# Mutating a nanobody against the B5 domain of phenylalanine–tRNA ligase

The target was the B5 domain of the phenylalanine–tRNA ligase beta subunit from Saccharolobus islandicus.

Target sequence: FLHKIQNVREEYVKKILGIKTSKEEICKHVMRMRMNCDIENGVIRVTVPQYRVDILNEIDVVEDIAMSIGYNNLEP

Starting nanobody, numbered sequentially rather than by an antibody scheme: EVQLVESGGGLVKPGGSLRLSCAASGFISDFLFVAWFRQAPGKEREFVSAISRLGRTPYADSVKGRFTISRDNAKNSLYLQMNSLRAEDTAVYYCAAQDYSGGPNFGAEGFKYWGQGTLVTVSS

Folding the sequences together gives this model.
Amino acid sequence: FLHKIQNVREEYVKKILGIKTSKEEICKHVMRMRMNCDIENGVIRVTVPQYRVDILNEIDVVEDIAMSIGYNNLEP
Amino acid sequence: EVQLVESGGGLVKPGGSLRLSCAASGFISDFLFVAWFRQAPGKEREFVSAISRLGRTPYADSVKGRFTISRDNAKNSLYLQMNSLRAEDTAVYYCAAQDYSGGPNFGAEGFKYWGQGTLVTVSS
């Protein structure tokens, strides 16, 4: 009850955000947003901390990934 | 066609406050991000802040704690509250929108729709 596991599909991320990526790159972005990320049997499993009440389903994690990518394009 | 119109720019003394508004003709909630950019004389447009479809609000480090972005979906408007203004905040401020094509990008090239800009001058 303290943490939520949210599965994230690589193909869903690619489709929603219109990007090319990998499971490993997705996890990098997830971890930059302060969530744990594991790849298990080809599935991305995101551990959502209890204080992230704004993460309700897969699309909310995809928005976090979008935030991380957006910030990356500002860094030199 | 989406049209964005900024207002609220003006002359303000250092330490002062100003609130910018952006009125949109399309549904502002349909974009991946709606954002404020600024361009100082002789510089490139730089990202100031954005608000995502679901309400997340990234800020550039230079404005964190001083500027607040907000949105009113019913009025189809975007706002930027600017506090503790400094001379280096002097710029033309632009409202911009990013659709879902081309992937997330807070650089100016990631935004398809732009307003005309409103001038903010911070001077003694």
């Amino acid at each position: 009850f303290l943490h939520k596991i949210q599965n994230v599909r690589e193909e869903y991320v690619k489709k929603i955000l219109g990007i090319k990526t990998s499971k490993e790159e997705i996890c990098k972005h997830v971890m930059r947003m302060r969530m744990n990320c594991d790849i298990e049997n080809g599935v991305i499993r995101v551990t959502v901390p209890q204080y992230r009440v704004d993460i309700l389903n897969e699309i909310d994690v995809v928005e976090d990934i979008a935030m991380s990518i957006g910030y990356n394009n500002l860094e030199p | 066609e989406v049209q964005l119109v900024e207002s609220g720019g003006g002359l303000v003394k250092p330490g002062g406050s100003l609130r910018l508004s952006c009125a949109a003709s399309g549904f502002i909630s349909d974009f991946l991000f709606v954002a404020w950019f600024r361009q100082a004389p002789g510089k490139e447009r730089e990202f100031v802040s954005a608000i995502s479809r679901l309400g997340r609000t990234p800020y550039a480090d230079s404005v964190k704690g001083r500027f607040t972005i907000s949105r009113d979906n019913a009025k189809n408007s975007l706002y930027l509250q600017m506090n503790s203004l400094r001379a280096e905040d002097t710029a033309v401020y632009y409202c911009a929108a990013q659709d879902y094509s081309g992937g997330p990008n807070f650089g100016a090239e990631g935004f398809k729709y732009w307003g005309q800009g409103t001038l903010v001058t911070v001077s003694s």

All structures were predicted, and every effect on binding was judged from a computed score of the interface, not measured.

## N105G

The CDR3 mutation N105G scored about level with the starting design, which remained the incumbent. The asparagine had rested against target N73, whereas glycine only grazed I69, G70 and N73. Elsewhere, binder L32 gained packing against target E63 and A66, and binder R53 formed a salt bridge with target D60. However, binder R56 lost its salt bridges to target D54 and E63, and binder Y59 its backbone hydrogen bond to target Y71. These gains and losses may have cancelled.

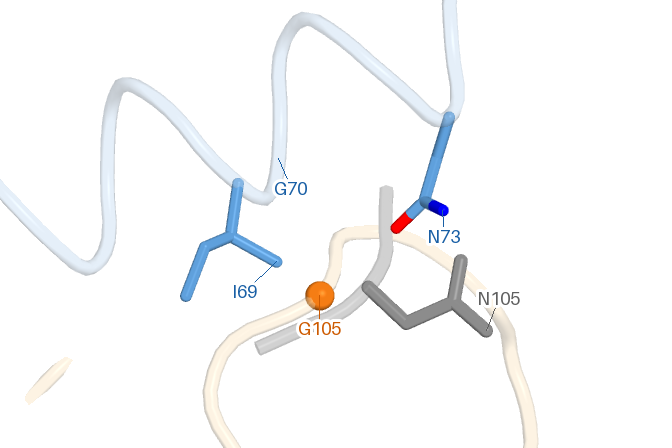
N105G beside target I69, G70 and N73, with the old side chain in gray, the new one in orange and target residues in blue. Here and below, any dashes link polar atoms that lie close in one sampled model; the text counts only contacts that most of the models share.

## R53L

R53L, in CDR2, was inferior by the score. The arginine had only brushed target I59 and E63, yet the leucine variant could not be placed reliably on the target. A positive charge may have been useful near the target's acidic D60 and E63 even without close contact.

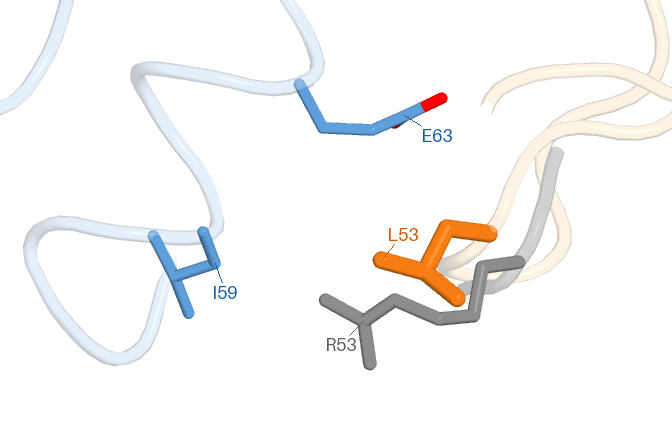
R53L with target I59 and E63.

## S52H

The score judged S52H, also in CDR2, inferior to the incumbent. The serine had hydrogen-bonded to target E63, and with histidine no dependable binding geometry emerged. An imidazole ring can form hydrogen bonds too, but it was perhaps too bulky for a site suited to a small hydroxyl.

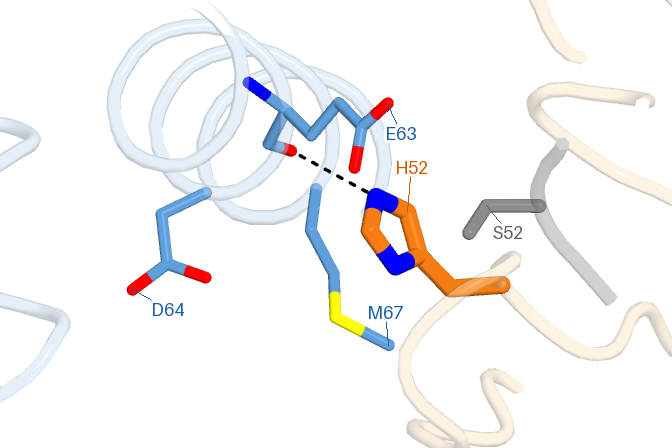
S52H with target E63, D64 and M67.

## S52K, Y100V and G107V

A variant combining S52K with the CDR3 mutations Y100V and G107V was inferior by the score. It removed the serine that bonded to target E63, along with two peripheral residues: binder Y100 had skimmed target I16 and L17, and binder G107 had skimmed target L74. The new complex was too uncertain to interpret. Crowding at binder position 52 would agree with the histidine result, but no single mutation could be blamed.

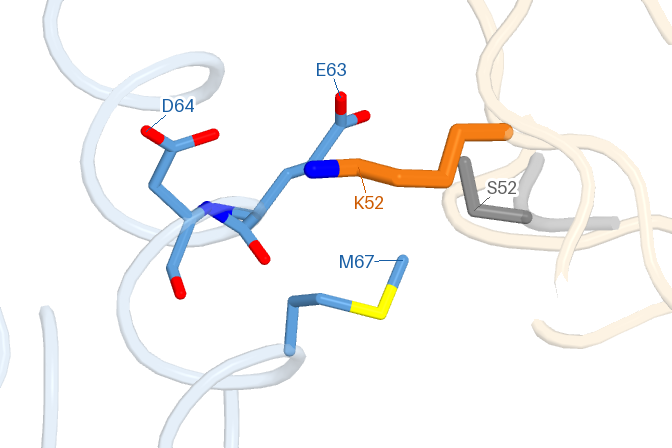
S52K with target E63, D64 and M67.

## Y59M, Y100D and N105Q

Together, Y59M in CDR2 and Y100D and N105Q in CDR3 proved inferior by the score. In the incumbent, the backbone of Y59 had bonded to target Y71, Y100 had lain at the edge of target I16 and L17, and N105 had leaned on target N73. The variant had no trustworthy placement. An aspartate near those hydrophobic residues might have been costly, although its effect was not isolated.

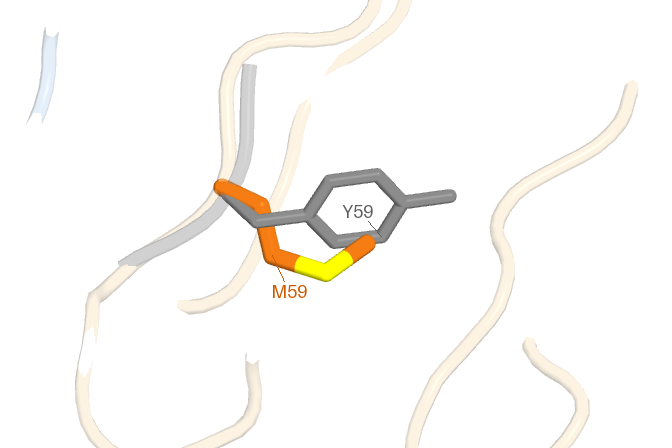
Y59M, with the old binder laid onto the new pose and no target residue close enough to draw.

## Y59S

On its own, Y59S was probably inferior by the score, and the starting design stayed the incumbent. The tyrosine's hydrogen bond to target Y71 had come from its backbone, which serine also possesses, yet the variant's position on the target was unresolved. The contacts did not explain the apparent loss.

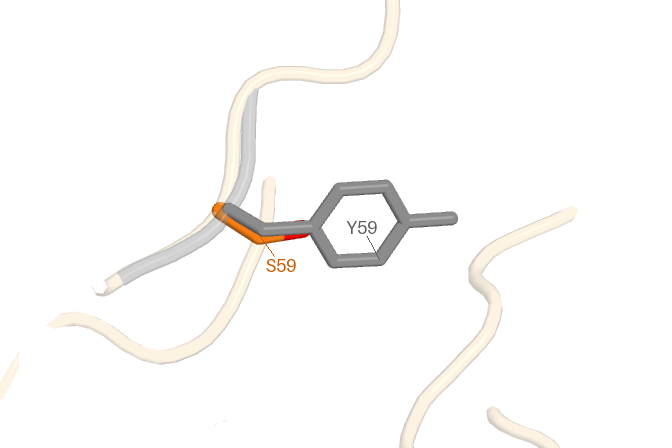
Y59S, with the old binder superimposed on the new pose and no target residue near enough to show.

## S52T, L54S and S101G

The variant carrying S52T and L54S in CDR2 and S101G in CDR3 was superior by the score and became the incumbent. Binder T52 kept the hydrogen bond to target E63 and added packing against E63 and M67, as befits a residue with both a hydroxyl and a methyl group. Binder S54 gave up leucine's packing against the acidic target D60 and E63, but retained the backbone bond to E63 and added a side-chain bond to it.

Binder S101 had made no lasting contact, whereas G101 formed a backbone-to-backbone hydrogen bond with target I16, perhaps because glycine let the loop bend closer. Elsewhere, binder L32 met target A66, binder R53 formed a salt bridge with target D60, and binder N105 hydrogen-bonded to target N73. Each mutation was a plausible contributor, so the credit belonged to the set.

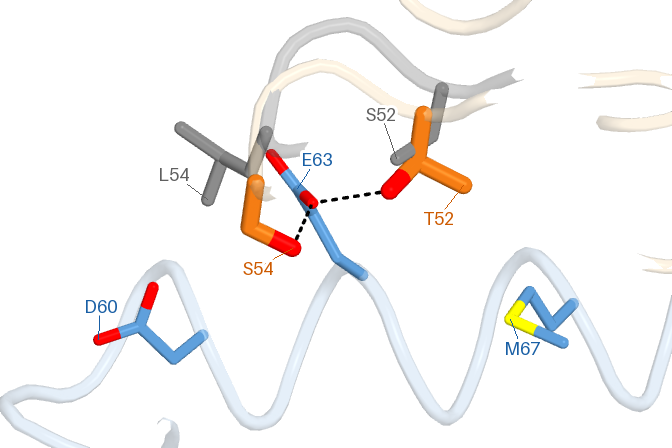
L54S and S52T with target D60, E63 and M67.

## E109A

E109A, in CDR3, left the score essentially unchanged and was not kept. Neither glutamate nor alanine engaged the target consistently. Packing was lost between binder F33, R53 and P58 and target A66, I59 and M67, respectively, at no evident net cost.

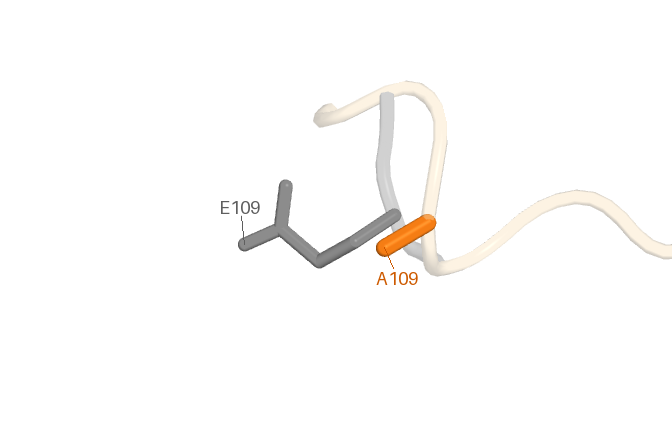
E109A, with no target residue close enough to draw.

## P104M

By the score, the CDR3 mutation P104M was inferior. Proline had nestled against the hydrophobic target residues L17, A66 and I69, with a backbone hydrogen bond to N73. Methionine is also hydrophobic, yet it yielded no reliable complex, suggesting that proline's compact shape or its restraint of the loop mattered.

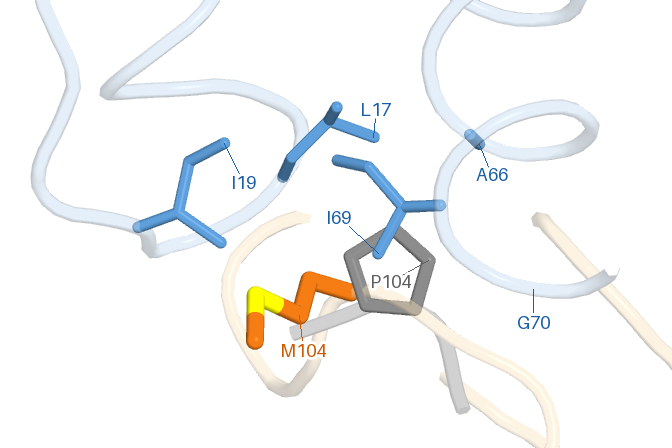
P104M with target L17, I19, A66, I69 and G70.

## I28L

The CDR1 mutation I28L was slightly superior by the score and was carried forward. Neither residue held a persistent contact with the target, so the interface offered no explanation for the small gain.

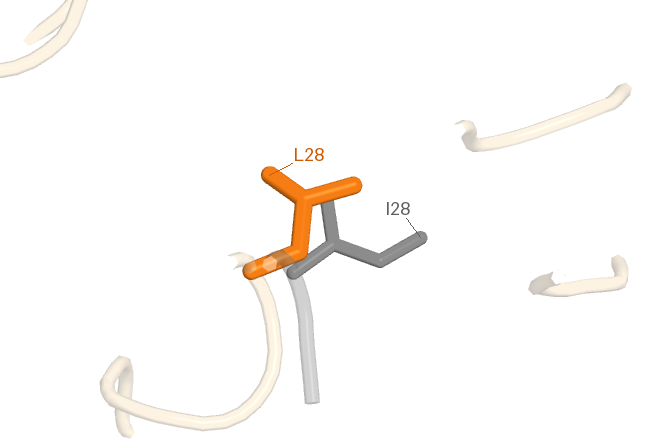
I28L, with no target residue near enough to show.

## S54G

S54G gave a variant slightly superior by the score, which took over as the incumbent. Glycine lost the hydroxyl's hydrogen bond to target E63 but preserved the backbone one. Meanwhile, binder R56 gained a hydrogen bond to the backbone of target D54, and the backbone of binder Y59 bonded to target Y71. The serine side chain was apparently dispensable, and removing it may have let CDR2 settle more favorably.

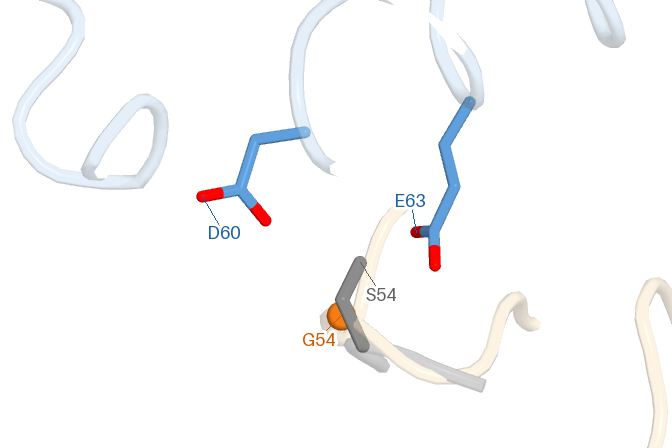
S54G with target D60 and E63.

## R53L alongside T52 and G54

Made in this incumbent, R53L was far inferior by the score. By now the arginine lay against target I59 and E63 and formed salt bridges with D60 and E63. Leucine could supply no such charge pairing, and the variant again lacked a credible placement. The penalty was larger than in the starting design, plausibly because the arginine had become more involved in the interface.

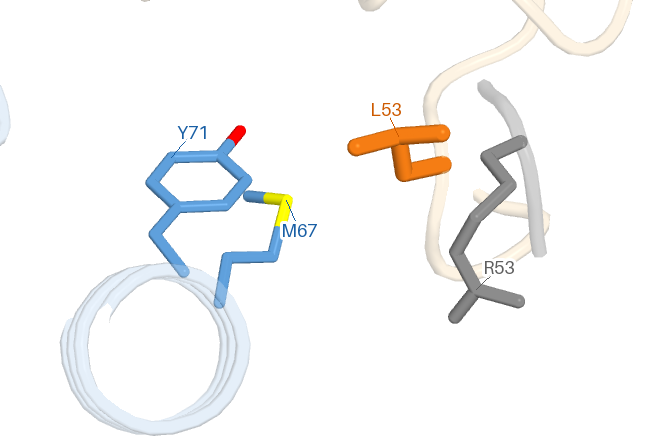
R53L, with the old binder laid onto the new pose and target M67 and Y71 drawn.

## N105R

N105R scored as inferior to the incumbent. Arginine lay against target N73 just as asparagine had, and new hydrogen bonds joined binder Y100 to target E63 and the backbone of binder F106 to target N73. However, binder L32 and R53 lost their packing against target L17 and I59, respectively, and binder Y59 lost its bond to target Y71. The longer, charged side chain may have shifted the fit unfavorably.

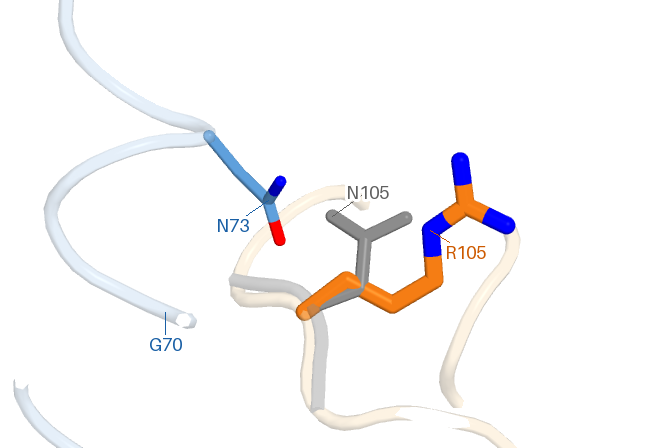
N105R with target G70 and N73.

## Y59G

With Y59G, the nanobody was superior by the score, and the mutation was kept. Glycine maintained the backbone hydrogen bond to target Y71, while binder R56 lost a bond to the backbone of target D60. These contacts did not account for the gain. Smaller size alone was a doubtful explanation, since serine had probably been inferior; glycine's backbone freedom or the intervening mutations may have made the difference.

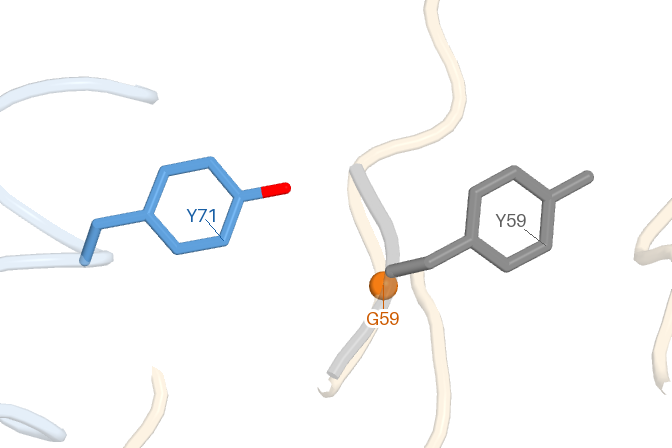
Y59G with target Y71.

## I28L, S52T, L54G, Y59G and S101G together

The best design carried these five mutations. It was far superior to the start by the score, and its interface was predicted with moderate confidence.

Final sequence: EVQLVESGGGLVKPGGSLRLSCAASGFLSDFLFVAWFRQAPGKEREFVSAITRGGRTPGADSVKGRFTISRDNAKNSLYLQMNSLRAEDTAVYYCAAQDYGGGPNFGAEGFKYWGQGTLVTVSS

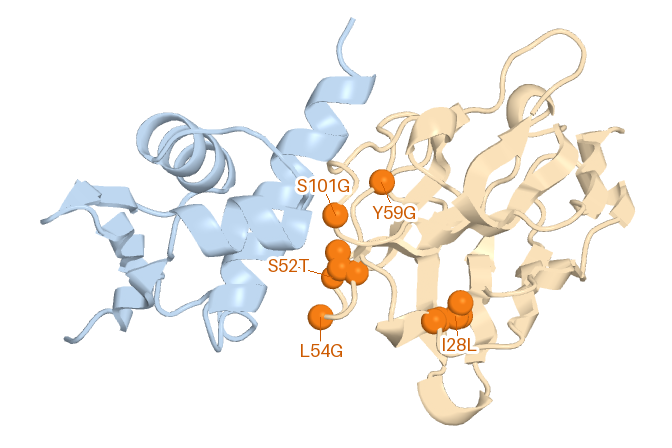
The whole final complex, with the target in pale blue, the binder in pale orange and side chains that differ from the start as orange spheres.

The predictions favored a CDR2 matched to the target's acidic patch of D54, D60, E63 and D64. Binder R53 and R56 supplied the salt bridges, a small hydroxyl-bearing residue at position 52 bonded to target E63, and position 54 needed only its backbone.

On the target's nonpolar surface, they favored aromatic and aliphatic side chains. Binder L32, F33 and P104 together covered target L17, A66, M67 and I69, while binder F47, P58 and F106 extended the packing to target Y71 and L74. Of these binder residues, only P104 was tested by mutation. Binder glycines 59, 101 and 103 made backbone hydrogen bonds to target Y71, I16 and L17, respectively.

In the binder, the predictions argued against bulky residues at position 52, leucine in place of R53, methionine in place of P104 and arginine at position 105.